# Side-chain replacements in a nanobody against an HNH endonuclease motif protein

The target is a bacterial protein containing an HNH endonuclease signature motif.

Target sequence: MQAILGDAADGAASQRTSGKRKDELVVSGGEVESFNAEVACSYRGESYRVRDNGAILRCTRLGQRKRPLDDTWTFGTPSASDGYMAISGHKLHRIVATAFHGEQPSKNHVVDHIDTNRRNNRPDNLRWVTRLENILLNPITAKRVEFLYGSIE

Starting nanobody, numbered sequentially along the chain: EVQLVESGGGLVQPGGSLRLSCTTSTSLLNFDENGWYRQAPGKQRELVASITSGGITNYADSMKGRFTISRDNARNTVFLEMNNLTTEDTAVYYCNAIKILGPDKQLIYWGQGTQVTVSS

All structures here are computed, and each change's effect is inferred from the predicted interface rather than measured.

Design 1. Leu107Pro and Ile108Phe, both in the nanobody's CDR3, are predicted to weaken binding greatly relative to the starting sequence, which serves as the reference. Originally, Leu107 grazes target Ala37, Glu38 and Val39, while Ile108 packs against target Glu38 and hydrogen-bonds with it backbone to backbone. The variant has no reliable placement. Proline restricts the backbone and may disturb this strand-like pairing, although its effect cannot be separated from phenylalanine's.

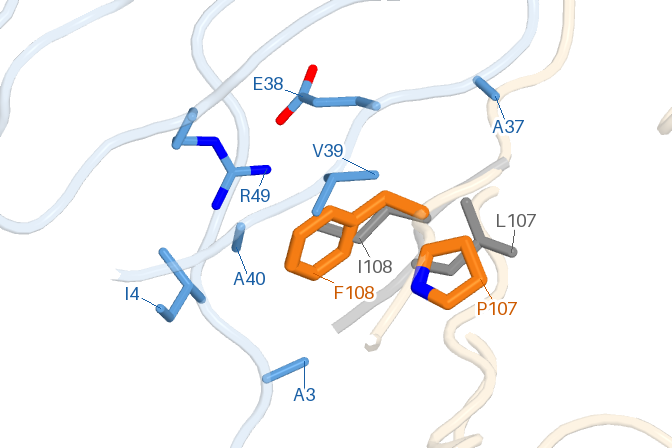
Leu107Pro and Ile108Phe overlaid on the earlier pose near target Ala37 to Ala40, with old side chains gray, new ones orange and target residues blue. Throughout, dashed lines are the polar contacts of just the one model drawn; only those that persist from model to model count as bonds in the text.

Design 2. Phe31Tyr in CDR1 and Tyr109Ile in CDR3 are predicted to strengthen binding. Neither ring at position 31 makes a persistent target contact, and Ile109 packs against target Ala37 as the tyrosine did. A compact hydrophobic side chain may fit well beside this small alanine, but the pose shifts and neither replacement is tested alone. Both enter the reference.

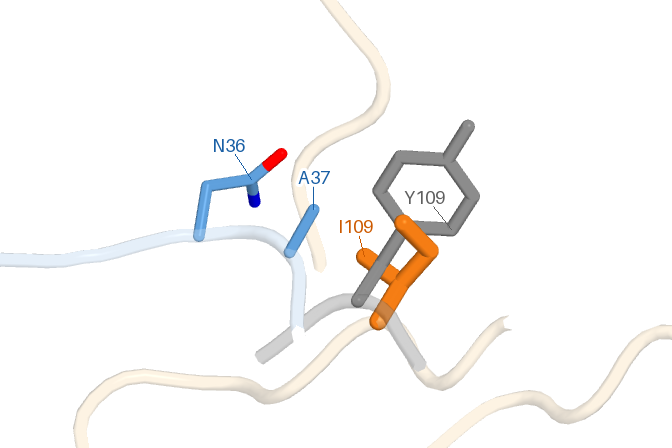
Tyr109Ile beside target Asn36 and Ala37.

Design 3. The CDR3 replacements Asp104Ile and Lys105Glu are predicted to be very harmful. In the reference, Asp104 only brushes target Ala40, Cys41 and Ser42, whereas Lys105 packs against target Val39 and hydrogen-bonds to the backbone of Ala99 in a target helix. No dependable pose remains. Glutamate reverses the charge and cannot donate lysine's hydrogen bond, which plausibly contributes. The reference stands.

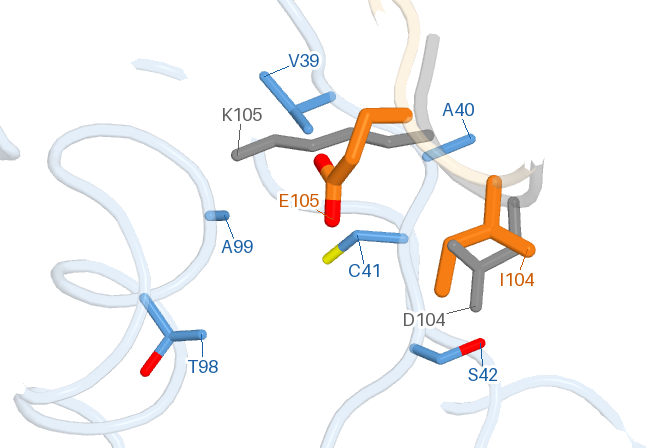
Asp104Ile and Lys105Glu overlaid on the earlier pose near target Val39, Ser42 and Ala99.

Design 4. With Asp104Gly and Gln106Tyr, predicted binding weakens sharply, and the pair is dropped. Gln106 in CDR3 pairs its backbone with that of target Ala40, but the variant cannot be positioned with confidence. Glycine may loosen the loop, or the tyrosine ring may be hard to accommodate.

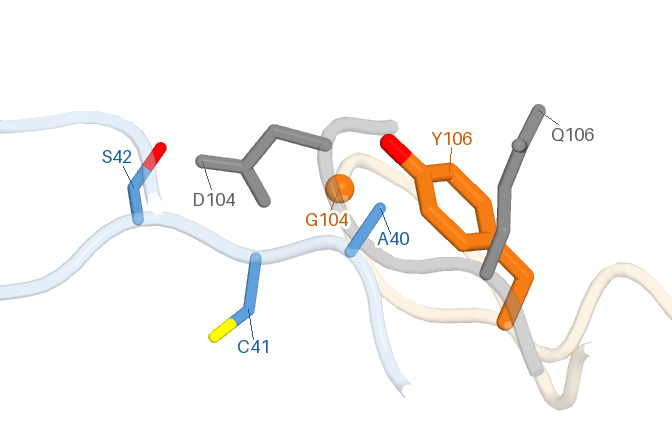
Asp104Gly and Gln106Tyr overlaid on the earlier pose beside target Ala40, Cys41 and Ser42.

Design 5. Leu107Ile and Ile108Thr are predicted to weaken binding severely, leaving the reference unchanged. No convincing pose replaces the one in which these residues lie along target Ala37 to Val39. Both new side chains generally suit strands, but threonine offers less hydrocarbon surface to target Glu38, and isoleucine moves a branch closer to the backbone. Either could matter.

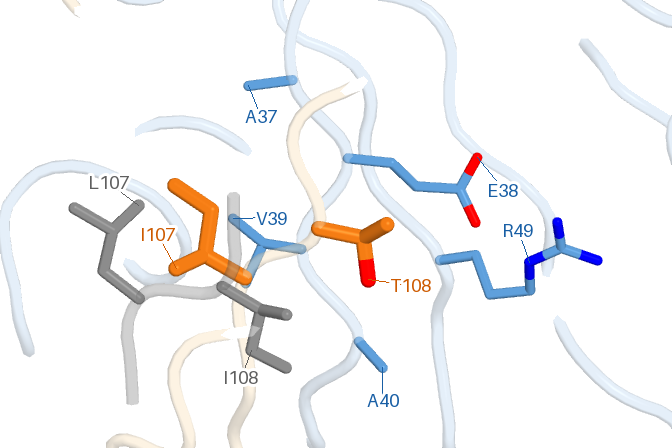
Leu107Ile and Ile108Thr near target Ala37 to Ala40 and Arg49.

Design 6. Ile56Thr in CDR2 and Ile98Val in CDR3 are predicted to be helpful, and both are carried forward. Each shortens a side chain, and threonine adds polarity. Neither position touches the target consistently before or after, so contacts do not explain the gain. The pose shifts, perhaps through an indirect effect on the loops.

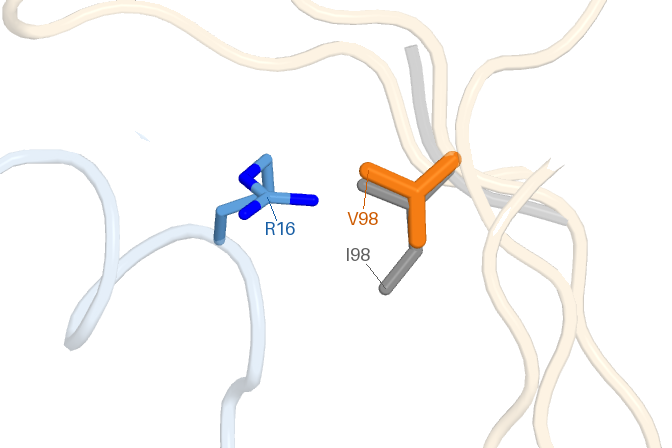
Ile98Val near target Arg16, with the old binder overlaid on the new pose.

Design 7. A large predicted loss of binding follows Leu101Phe and Gln106Met. Position 101 in CDR3 has no stable target contact with either side chain. Met106 keeps the backbone hydrogen bond to target Ala40 and adds packing against it, in a shifted pose. The added contact thus gives little guide to the outcome, and the reference is retained.

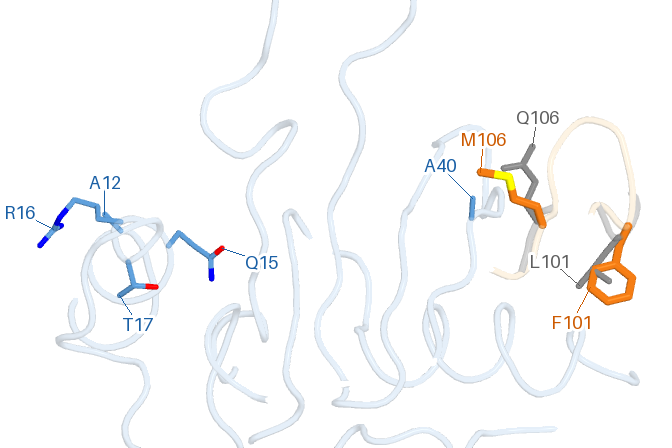
Leu101Phe and Gln106Met with target Gln15, Arg16, Thr17 and Ala40.

Design 8. Glu33Leu in CDR1 and Ile109Met are predicted to be strongly harmful and are set aside. Glu33 has no lasting target contact in the reference, while Ile109 rests against target Ala37. The variant's placement is uncertain. Flexible methionine may fit less snugly than isoleucine, or removing the charge at 33 may affect the nanobody itself.

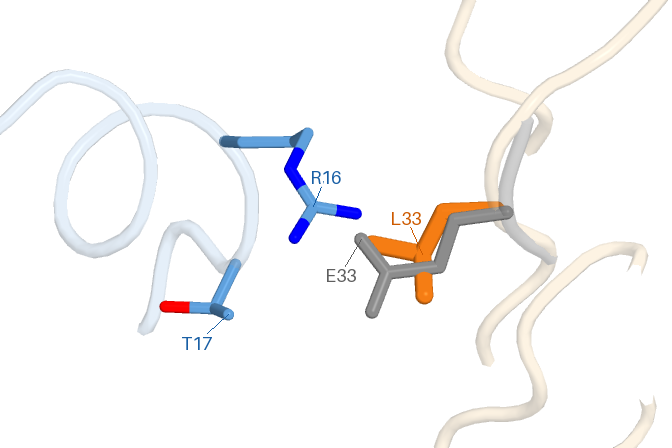
Glu33Leu overlaid on the earlier pose near target Arg16 and Thr17.

Design 9. Combining Asp104Thr with Ile109Val is predicted to weaken binding markedly. As the pose shifts, Thr104 gains a hydrogen bond to target Ser42, but Val109 loses the packing on target Ala37 and merely grazes Asn36. Valine, one carbon smaller than isoleucine, may be too short to maintain that packing. Neither replacement is kept.

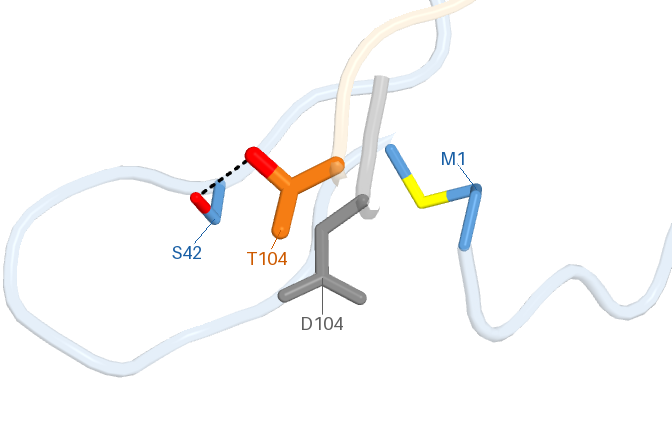
Asp104Thr near target Met1 and Ser42, with the old binder overlaid on the new pose.

Design 10. Ile100Leu and Ile108Thr are predicted to weaken binding, so the reference holds. Position 100 in CDR3 makes no regular target contact in either form. Thr108 preserves the backbone bond to target Glu38 but no longer packs against it. The pose shifts, and the nanobody's framework Trp110 loses its hydrogen bond to the same glutamate. This suggests that side-chain packing at 108 matters in addition to backbone pairing.

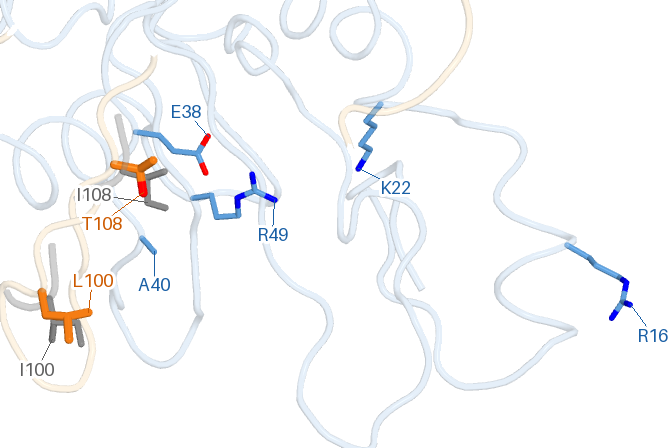
Ile100Leu and Ile108Thr with target Arg16, Lys22, Glu38 and Arg49.

Design 11. For Thr52Asp in CDR2 with Ile108Val, the predicted effect is very harmful, and both are discarded. Thr52 has no steady contact to lose, whereas Ile108 lies against target Glu38. No trustworthy pose emerges. A shorter side chain may cover the glutamate poorly, though the new charge at 52 could also be responsible.

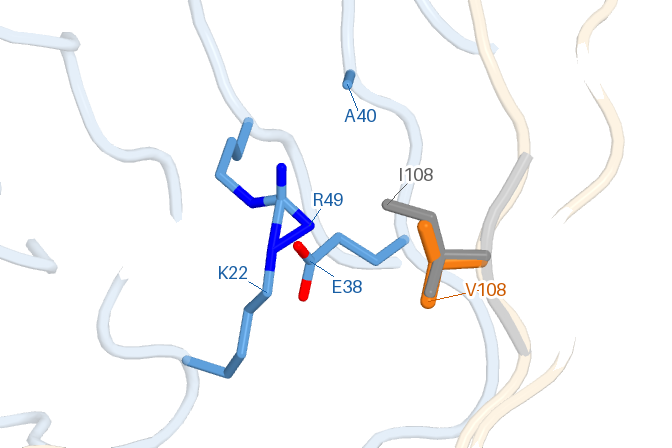
Ile108Val overlaid on the earlier pose near target Lys22, Glu38, Ala40 and Arg49.

Design 12. Asp104Glu and Leu107Tyr are predicted to weaken binding greatly. Both positions previously touch the target only lightly. Now Glu104 hydrogen-bonds to target Ser42, and Tyr107 packs against target Ala37, Val39 and Phe100. These gains do not account for the result, although accommodating the larger side chains may shift the pose unfavorably. The reference stays.

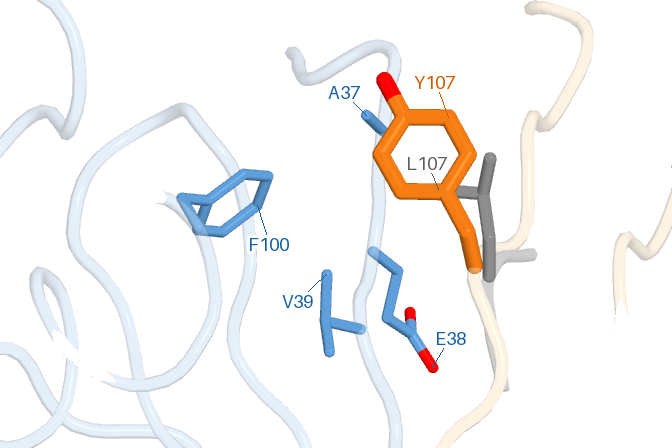
Leu107Tyr among target Ala37, Glu38, Val39 and Phe100.

Design 13. Lys105Tyr together with Ile108Leu is predicted to be highly harmful and is not adopted. Tyr105 retains the packing on target Val39 and the hydrogen bond to the Ala99 backbone, and also reaches Cys41. Leu108 keeps both interactions with target Glu38. The pose shifts, but the contacts reveal no clear defect. Lysine's charge or isoleucine's shape may be what is missed.

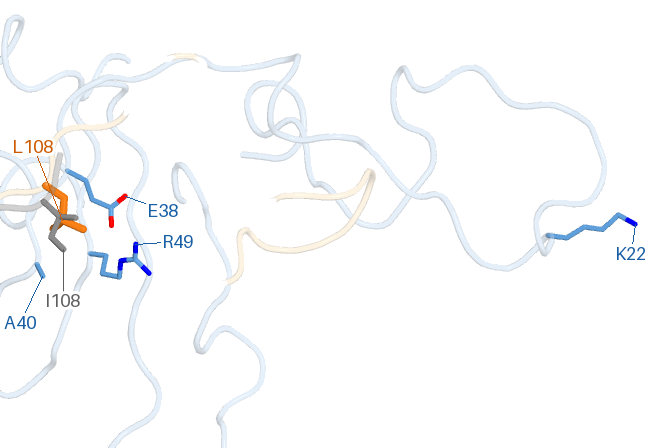
Ile108Leu near target Lys22, Glu38, Ala40 and Arg49.

Design 14. Gly102Ser and Ile108Tyr are predicted to strengthen binding. Position 102 in CDR3 remains without a persistent target contact. Tyr108 preserves the backbone bond and packing with target Glu38, and extends to target Arg49. In the shifted pose, the nanobody's Lys105 gains a hydrogen bond to the backbone of target Thr98. A broad ring can lie against the long side chains of glutamate and arginine, a plausible source of the gain, though serine may contribute. This becomes the reference.

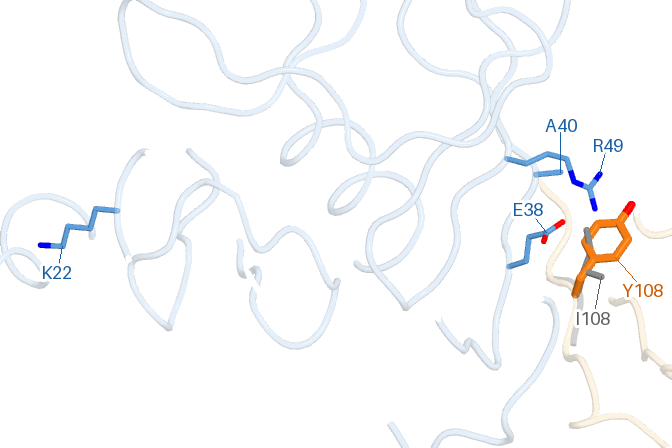
Ile108Tyr near target Lys22, Glu38, Ala40 and Arg49.

Design 15. Predicted binding weakens with Asp104Tyr and Gln106Leu, and the reference is kept. Tyr104 still only skims target Ala40 to Ser42, now brushing Leu5 as well. Leu106 maintains the backbone bond to target Ala40 and packs against Leu5 in a shifted pose. As in design 7, extra hydrophobic contact at 106 accompanies a loss that the contacts leave unexplained.

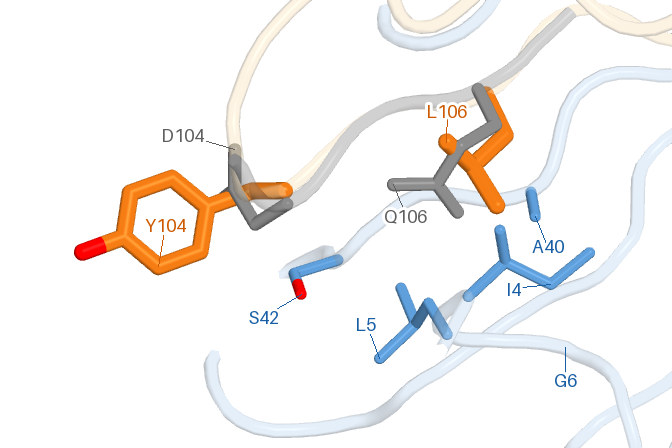
Asp104Tyr and Gln106Leu near target Leu5, Ala40 and Ser42, with the old binder overlaid on the new pose.

Design 16. Tyr108Lys and Ile109Pro are predicted to do great harm to binding and are rejected. They replace the side chains covering target Glu38, Arg49 and Ala37, and the variant finds no credible pose. Lysine could be attracted to Glu38 but repelled by Arg49, while proline may distort the backbone that runs along the target strand.

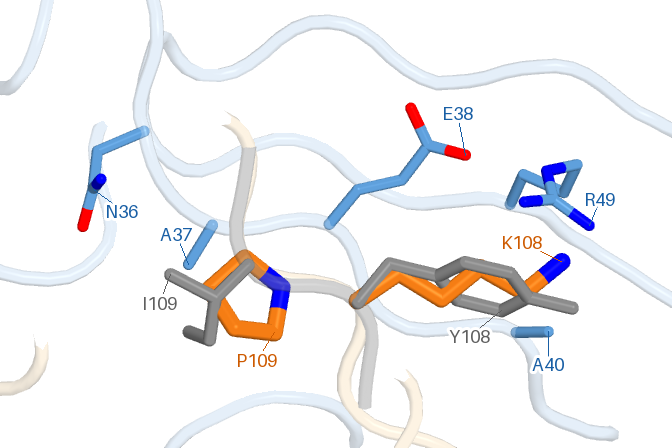
Tyr108Lys and Ile109Pro overlaid on the earlier pose near target Ala37, Glu38 and Arg49.

Design 17. Asp104Ser with Tyr108Arg is predicted to be harmful. Ser104 keeps the aspartate's glancing contacts with target Ala40 to Ser42. Arg108 retains the backbone bond to target Glu38, but packing on both Glu38 and Arg49 disappears as the pose shifts. A positive charge appears to be a poor substitute for the ring, even beside a glutamate. The reference is unchanged.

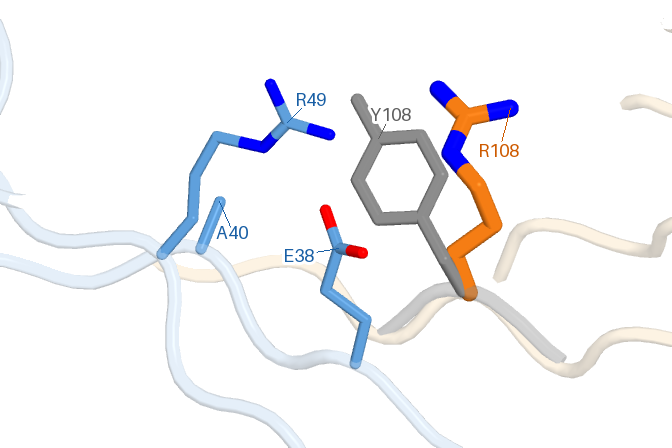
Tyr108Arg beside target Glu38, Ala40 and Arg49.

Design 18. Asp104Glu and Lys105Leu are predicted to weaken binding drastically and are not retained. Glu104 touches target Ala40 to Ser42 as lightly as aspartate does. Lys105 packs against target Val39 and Ala99 and hydrogen-bonds to the Thr98 and Ala99 backbones, whereas Leu105, in a different pose, packs only against Cys41. Leucine has no side-chain hydrogen-bond donor, so it probably cannot hold the loop against the helix.

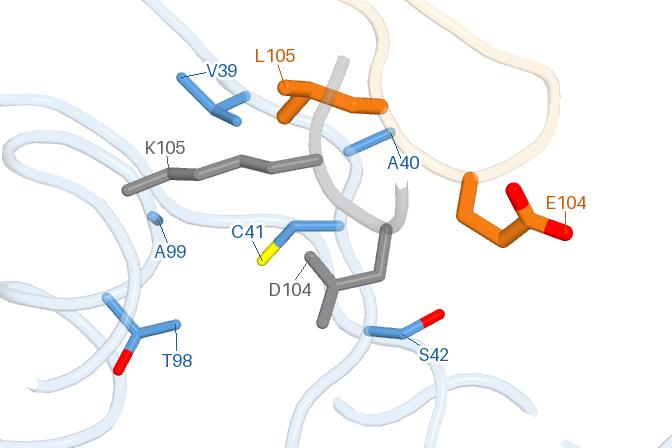
Asp104Glu and Lys105Leu near target Val39, Cys41, Thr98 and Ala99.

The best overall is design 14, which carries Phe31Tyr, Ile56Thr, Ile98Val, Gly102Ser, Ile108Tyr and Tyr109Ile. It is predicted to bind far more strongly than the starting nanobody, with a confidently modelled interface.

Final sequence: EVQLVESGGGLVQPGGSLRLSCTTSTSLLNYDENGWYRQAPGKQRELVASITSGGTTNYADSMKGRFTISRDNARNTVFLEMNNLTTEDTAVYYCNAVKILSPDKQLYIWGQGTQVTVSS

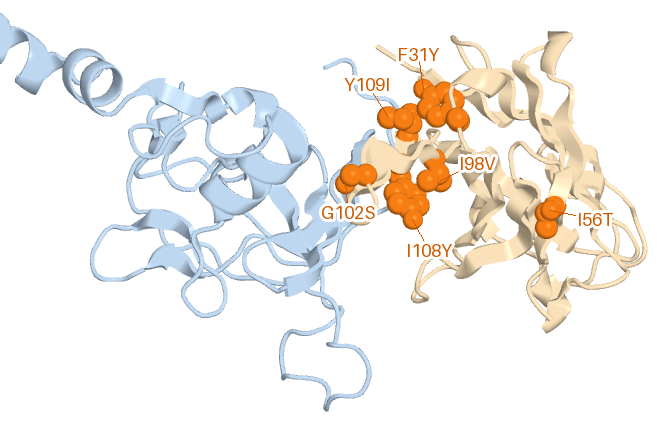
The whole final complex, with the target pale blue, the binder pale orange and side chains that differ from the start as orange spheres.

The predictions favor a binder that runs CDR3 and the following framework along target Asn36 to Ala40. Backbone hydrogen bonds join nanobody Gln106 to target Ala40, Tyr108 to Glu38, and Trp110 to Asn36. At one end, the nanobody's framework Arg45 and Trp110 pack against target Phe35. At the other, position 105 favors lysine, whose hydrocarbon stem can rest on target Val39 and whose amino group suits the backbone carbonyls of Thr98 and Ala99. Between them, the preferred side chains are tyrosine at 108, spanning target Glu38 and Arg49, and isoleucine at 109, against Ala37.

The predictions disfavor proline in this stretch, small or positively charged side chains at 108, and loss of Lys105. Asp104, Gln106 and Leu107 are best left in place, since every design altering them fares worse, even those that add contacts. Because all replacements come in pairs, these preferences for individual positions remain inferences.